This site on a bacterial EthD domain-containing protein posed a problem of mixed chemistry. A binder had to cover a hydrophobic patch, formed where helices met strands, while also accommodating the glutamates and lysines around its rim.

Target sequence: MVRLTVLYPKSGDTRFDMDYYLQKHIPLVKEKLTPFGLVRGDLEEGLAGPAPGTAPAYHLIGSLSFNSLEELQKALAAHGEEIAADIPNYTDSKPQMQISKVLEVKEPAASA

The starting design was a helical minibinder of 85 residues: GPDTPEEIELRVLDAAMDEMKPKERAKADSLTEESLARLFSIFTTIAAARHNLKKAIAAGDREQARKFAREYRRFYEQYRELINQ

A model of the two together, with the target as the first chain:
């Protein structure tokens, strides 16, 4: 399983329109990428930084998981530009991103 | 009235982006994880430059429009270079 993680830094006076993101951007992503094998999306809203009274480092961390790199490749080739083009509609933060392999911690042999 | 150089540049770069799509599709299966992450990052920079260019044009701010037209062209060239490798 591979994952595209997109992080929106919370720096200075950057803004993040959570309502547009949840009601417009996420439905766009699901509509366009589900036919390409999107397994799940995970969304994390920043709550706090590590020091007392500090803001979180990110407005939001969004992750998109696929079973294979090939599926992610085809998804981004087909719709990556279209999805990226929607970003200015909800944020002026400059997104950071990486592609990761999802690691699994093996459990002891069991029936579950 | 007649289009400004920046309005013309916007249309030229939008058409150039559309023309790249078949080439990108042909390249897709050979992209590494690094190239794929770089491609998506380039798309986000193009999106920001294009958005700011349209905003500057709408505001009549010719200095900002020239700035963002140059940025859109710069990031388009990075996209083209990545696909043509």
């Amino acid at each position: 399983m591979v994952r595209l993680t997109v992080l929106y830094p919370k720096s200075g006076d950057t803004r993040f329109d959570m309502d547009y993101y949840l009601q417009k951007h996420i439905p766009l992503v699901k509509e366009k990428l589900t036919p390409f094998g999107l397994v799940r999306g995970d969304l994390e809203e920043g709550l706090a930084g590590p020091a007392p009274g500090t803001a979180p480092a990110y407005h939001l961390i969004g992750s998109l998981s696929f079973n294979s790199l090939e599926e992610l490749q085809k998804a981004l080739a087909a719709h990556g530009e279209e999805i990226a083009a929607d970003i200015p509609n909800y944020t002026d933060s400059k997104p950071q991103m990486q592609i990761s392999k999802v690691l699994e911690v093996k459990e002891p042999a069991a029936s579950a | 009235g007649p289009d400004t150089p920046e309005e013309i540049e916007l249309r030229v770069l939008d058409a150039a982006m559309d023309e790249m799509k078949p080439k990108e599709r042909a390249k897709a299966d050979s992209l590494t994880e690094e190239s794929l992450a770089r491609l998506f990052s380039i798309f986000t920079t193009i999106a920001a430059a294009r958005h700011n260019l349209k905003k500057a044009i709408a505001a009549g701010d010719r200095e900002q429009a020239r700035k963002f037209a140059r940025e859109y062209r710069r990031f388009y060239e990075q996209y083209r270079e990545l696909i043509n490798q």

Nothing here was measured experimentally; all structures and binding effects are computational predictions. Binder helix 2 lay across the patch, with helix 1 alongside. Every mutation was made in the binder, on the best design so far, called the parent sequence.

## Mutant 1: D29Q, S41I, T44I, H51L

Binder D29 grazed target Q73 and K74, while S41 rested on target M97, T44 on I87 and P95, and H51 on P88. Together, the mutations seemed to diminish predicted affinity greatly. No reliable pose emerged, so contacts could not explain the loss.

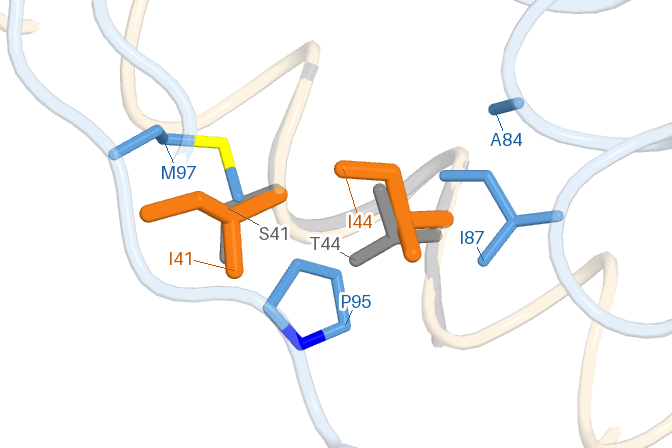
T44I and S41I are overlaid on the earlier pose near target A84, I87, P95 and M97, with old side chains gray, new ones orange and target residues blue. Here and below, any dashes link polar atoms that lie close in one sampled model; the text counts only contacts that most of the models share.

## Mutant 2: A47S

Binder A47 sat against target A85 and P88. Following A47S, the binder was predicted to bind far more weakly. Serine still touched P88 and hydrogen-bonded to the target backbone at A84 and A85. Those bonds probably failed to repay the cost of taking a hydroxyl out of water and into a tight, nonpolar spot.

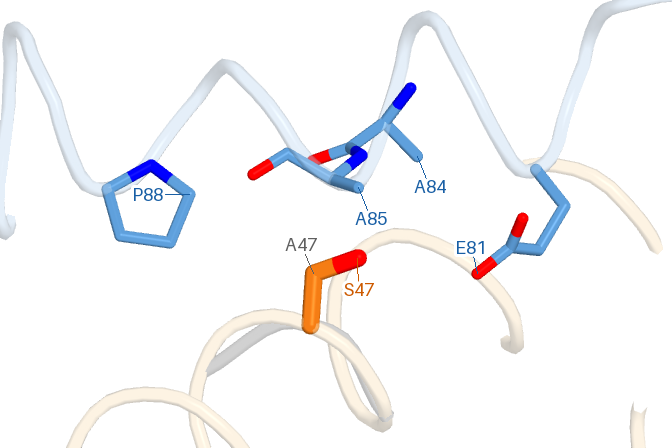
A47S is shown with target E81, A84, A85 and P88.

## Mutant 3: R25E

Binder R25, on helix 1, had no lasting target contact. The expected effect of R25E was that binding got neither stronger nor weaker, and the parent sequence stayed. The glutamate only brushed target A77, perhaps too peripheral a contact to matter.

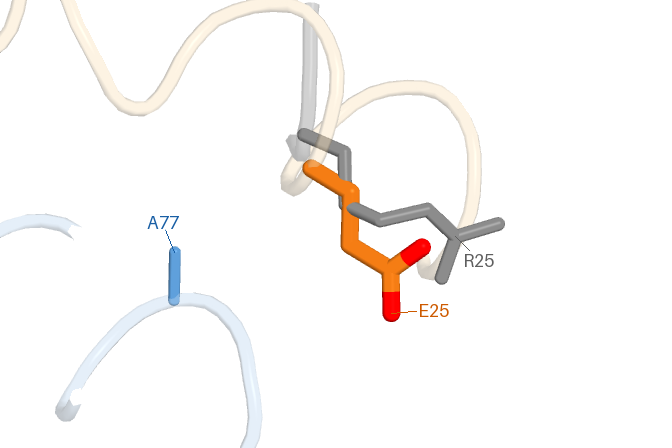
R25E is shown beside target A77.

## Mutant 4: T45D

Binder T45, on helix 2, also lacked a consistent partner. T45D seemed to enhance computed affinity, and this mutant became the parent sequence. The aspartate formed a salt bridge with K94 in a target loop, which likely added attraction at the rim without disturbing the hydrophobic center.

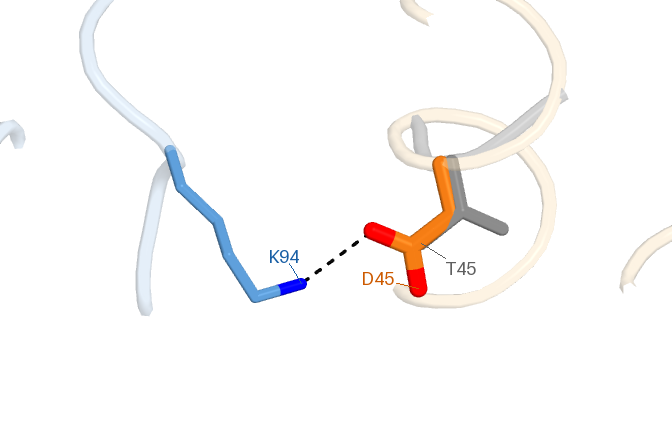
T45D is shown beside target K94.

## Mutant 5: A28L, L31K, L36F, A47M

Binder A28 grazed target Q73 and A77, and the L31 backbone hydrogen-bonded to Q73. Binder L36 lay against target Q73, L76 and I99, and A47 against P88. Following these mutations, modelled binding was much weaker. The binder could not be placed reliably. Larger side chains may have crowded the interface, but none was tested alone.

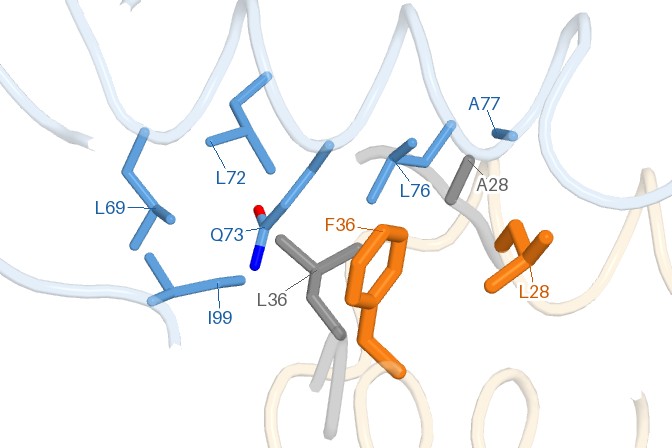
L36F and A28L appear with target L69, L72, Q73, L76, A77 and I99.

## Mutant 6: R25E

Binder R25 still had no regular partner in the parent sequence carrying D45. The predicted effect of R25E here was that binding got weaker. E25 made no lasting contact either, and although other contacts appeared, including a hydrogen bond from binder Y76 to target E81, they did not explain the decline.

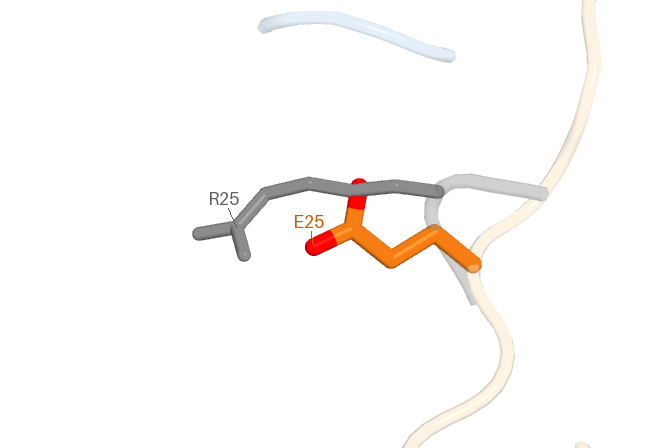
R25E is shown with the old binder laid onto the new pose and no target residue near enough to draw.

## Mutant 7: D45L

Binder D45 held the salt bridge to target K94. D45L seemed to diminish predicted affinity. Leucine hardly reached the lysine and could not pair with its charge, supporting the idea that this position benefited from a carboxylate.

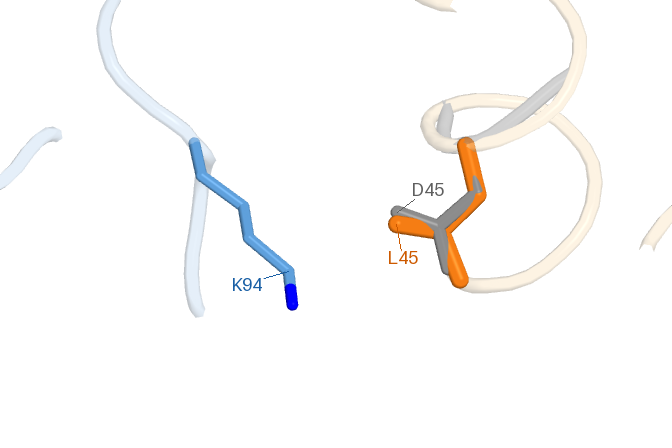
D45L is shown beside target K94.

## Mutant 8: D29E, F43L

Binder D29 lightly touched target Q73 and K74, and F43 covered target G80 and E81. Following both mutations, the binder was predicted to bind more strongly and became the parent sequence. E29 rested on K74, L43 kept the E81 contact, and binder A28 met target A77. The longer reach of glutamate may have helped, though the two effects were not separated.

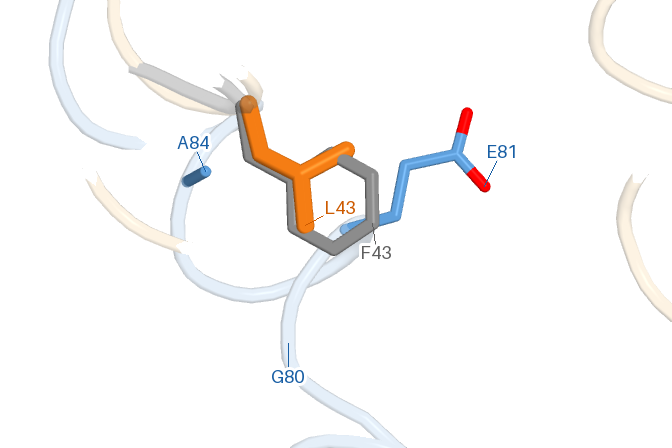
F43L appears with target G80, E81 and A84.

## Mutant 9: K21Y, E24V, L36V, A47L

Binder K21 formed a salt bridge with target E81, and E24 skimmed target L76 and A77. Binder L36 nestled among target L72, Q73, L76 and I99, while A47 touched P88. The expected effect of the set was that binding got much weaker.

Y21 traded the salt bridge for a hydrogen bond to the backbone of target A78, and V24 touched A77. V36 no longer reached L72 or L76, and L47 met target A84 and A85 instead of P88. Lost charge pairing and poorer hydrophobic fit could both have contributed.

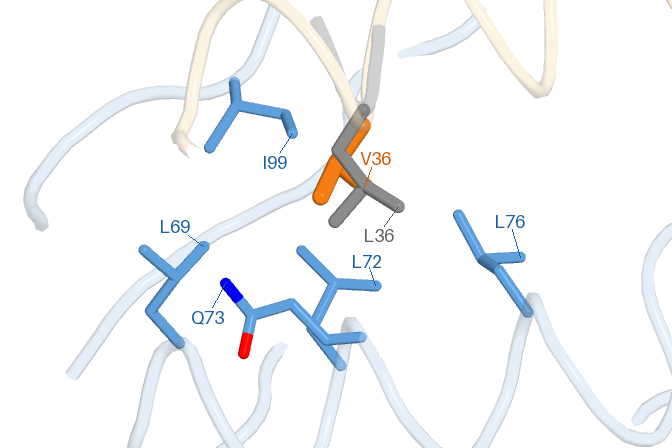
L36V appears with target L69, L72, Q73, L76 and I99.

## Mutant 10: L36T, A37E, L43M, D45N

Binder L36 occupied the same cluster, A37 touched target I99, L43 touched target E81, and D45 paired with target K94. These mutations seemed to diminish modelled affinity. T36 hydrogen-bonded to target Q73 but lost L72 and L76, and N45 lost the salt bridge. Those losses plausibly outweighed new contacts from E37 to target M97 and from M43 to target G80.

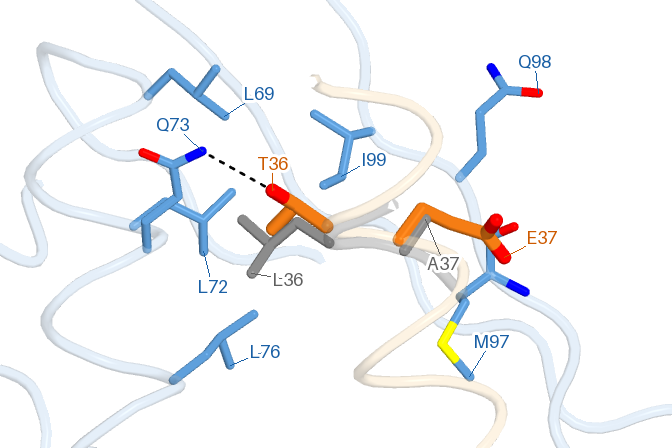
L36T and A37E appear with target L69, L72, Q73, L76, M97, Q98 and I99.

## Mutant 11: E24R, R25E, E29D, L43F

Binder E24 skimmed target L76 and A77, while R25, E29 and L43 rested on target A77, K74 and E81, respectively. Following these mutations, two of which undid mutant 8, predicted binding was stronger, and this became the parent sequence.

R24 lay against target A77, hydrogen-bonded to its backbone and took over the E81 salt bridge from binder K21. E25 touched target A77 and A78, F43 again covered G80 and E81, and D29 sat near the like charge of target E70. Since R25E alone had not helped, arginine at 24 was a plausible source of the gain, although it was never isolated.

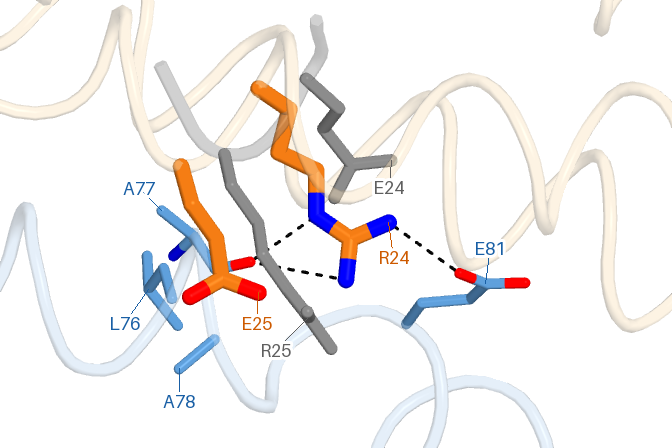
E24R and R25E appear with target L76, A77, A78 and E81.

## Mutant 12: D29E, L36K, S41G, A48L

Binder D29 lay near target E70, and L36 contacted target L72, Q73, L76 and I99. Binder S41 touched target M97, and A48 grazed P88. The computed effect was that binding got far weaker.

The binder shifted, leaving K36 on target A77 and L48 on P88 and K94. E29 had no regular partner, G41 hardly reached M97, and binder R24 lost A77. The cost of burying lysine among nonpolar residues may have driven the shift, though glycine could also have loosened helix 2.

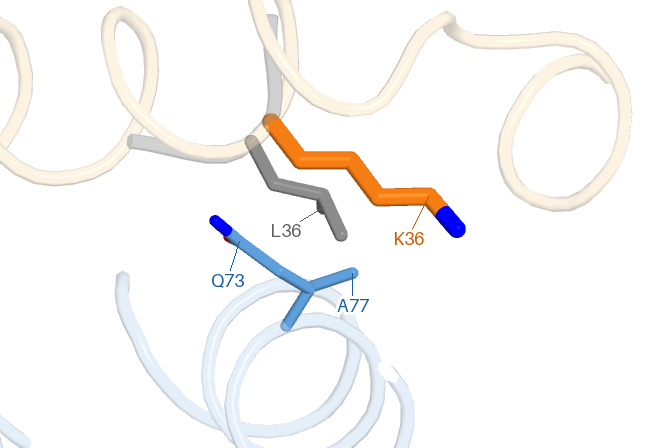
L36K is shown near target Q73 and A77, with the old binder laid onto the new pose.

## Mutant 13: D29G, E33P, A37L, Y76F

Binder D29 neighbored target E70, E33 touched target L69 and I99, and A37 touched I99. Binder Y76, on helix 3, had no lasting target contact. The mutations seemed to leave predicted affinity intact and were not carried forward.

G29 grazed target Q73, P33 kept L69, L37 spread over target M97, Q98 and I99, and F76 stayed off the interface. Proline was perhaps tolerated because it fell near the start of helix 2, although gains and losses could have cancelled.

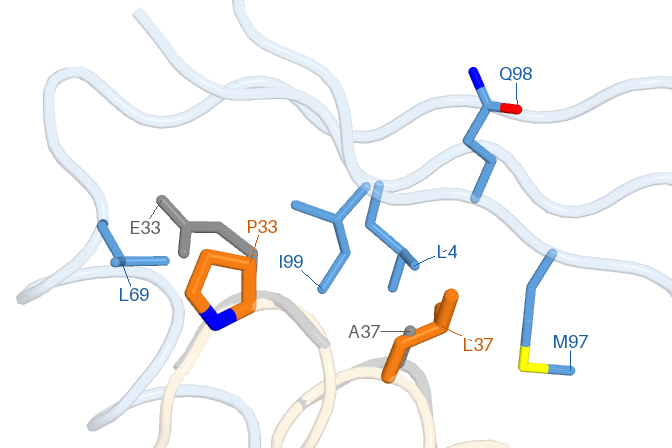
A37L and E33P appear with target L4, L69, M97, Q98 and I99.

## Mutant 14: D29T

Binder D29, late in helix 1, sat close to the negative charge of target E70. Following D29T, the binder was expected to bind much more weakly. T29 only brushed target Q73, while binder R24 lost its hydrogen bond and salt bridge, and binder M17 left target E81. Glycine had been tolerated here in combination, so the branched shape of threonine, more than the missing charge, may have unsettled helix 1.

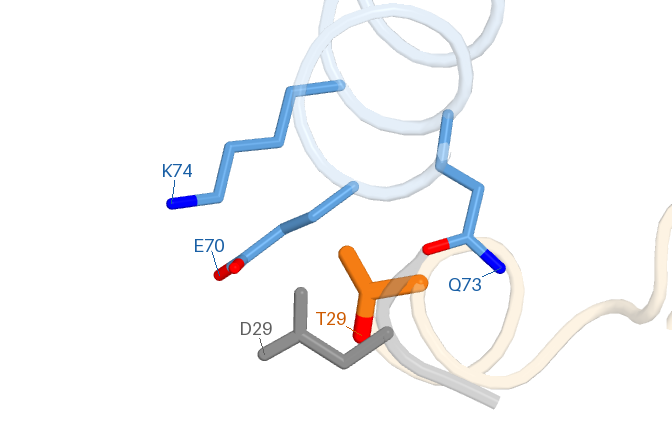
D29T appears with target E70, Q73 and K74.

## Mutant 15: R24G, S41A, F43H, H51Y

Binder R24 engaged target A77 and E81, while S41 rested on target M97, F43 on G80 and E81, and H51 on P88. The predicted effect was that binding got weaker. A41 and Y51 kept their partners, but H43 lost G80 and G24 had no steady partner. Removing the arginine was one reasonable explanation, inseparable here from the other changes.

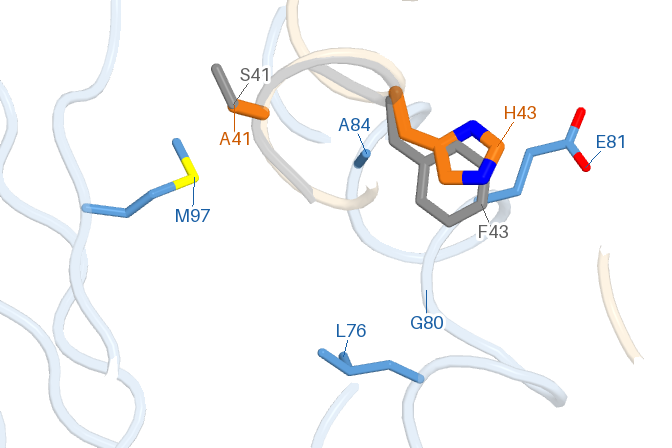
F43H and S41A appear with target L76, G80, E81, A84 and M97.

## Mutant 16: V12R

Binder V12, on helix 1, made no persistent target contact. V12R seemed to leave computed affinity intact, and the parent sequence stayed. Arginine found no partner either, presumably because the position lay outside the interface.

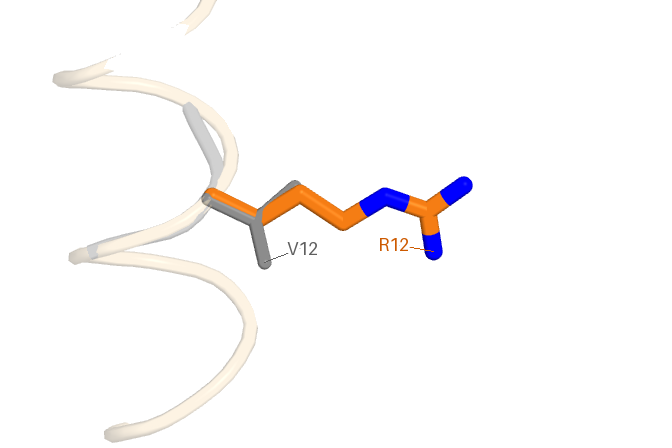
V12R is shown with no target residue near enough to draw.

## Mutant 17: F40N

Binder F40 reached from helix 2 to target L4, L76, G80, I83 and M97. Following F40N, modelled binding was weaker. Asparagine retained only L76 and M97, and binder S41 lost its M97 contact. A small polar amide probably could not fill the hydrophobic pocket as the ring had.

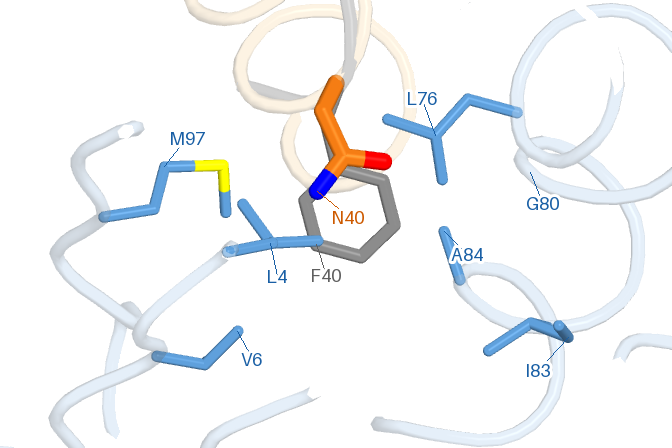
F40N appears with target L4, V6, L76, G80, I83, A84 and M97.

## Mutant 18: K21R

Binder K21 now only grazed target A78. The expected effect of K21R was that binding got neither stronger nor weaker, so it was not kept. R21 formed a salt bridge with target E81, which perhaps added little because binder R24 already paired with that charge.

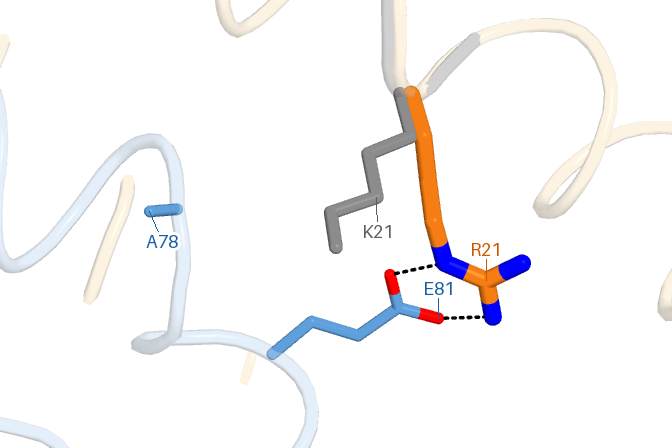
K21R appears with target A78 and E81.

## Mutant 19: M17A, E25A, D29R, E33A

Binder M17 touched target E81, E25 touched A77 and A78, D29 neighbored E70, and E33 touched L69 and I99. The mutations seemed to diminish predicted affinity sharply.

A17 and A25 lost their partners, A33 kept only L69, and R29 made a backbone hydrogen bond to target Q73. Binder L36 also lost target L76 and I99, and F40 lost G80, suggesting that these peripheral changes together had unseated the hydrophobic center.

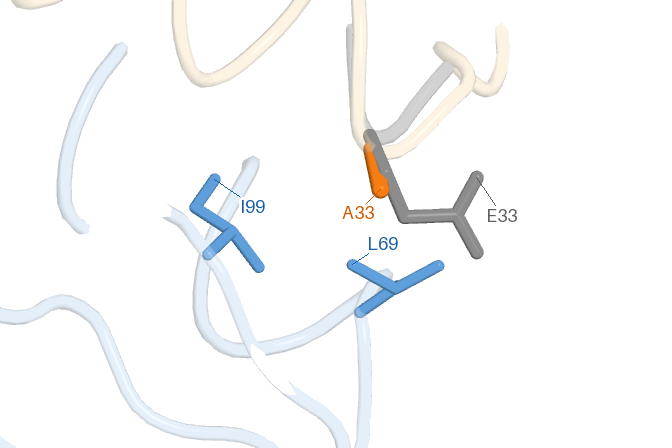
E33A appears with target L69 and I99.

## The final design and what the target favored

The best design overall was mutant 11: GPDTPEEIELRVLDAAMDEMKPKREAKADSLTEESLARLFSIFTDIAAARHNLKKAIAAGDREQARKFAREYRRFYEQYRELINQ

It differed from the start by E24R, R25E and T45D and was predicted to bind far more strongly, with a confidently modelled interface.

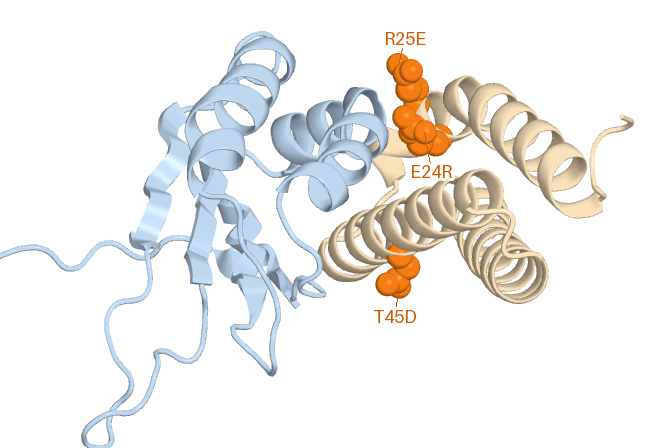
The final complex is shown with the target pale blue, the binder pale orange and side chains that differ from the start as orange spheres.

The predictions favored a hydrophobic center on binder helix 2, with leucine at 36 against target L72, L76 and I99, phenylalanine at 40 reaching target L4, I83 and M97, and a small alanine at 47 against target P88. At the rim, they favored complementary charges: aspartate at 45 for target K94 and, less directly supported, arginine at 24 for target E81 and the A77 backbone.

They argued against polar replacements at binder positions 40 and 47, an uncharged residue at 45, and threonine at 29. Every replacement of L36, and both bulky replacements of A47, also fared poorly, though only in combination with other mutations. Extra polar contacts were not enough by themselves: a second cation for target E81 brought no predicted gain, and hydrogen bonds from position 47 came with a large predicted loss.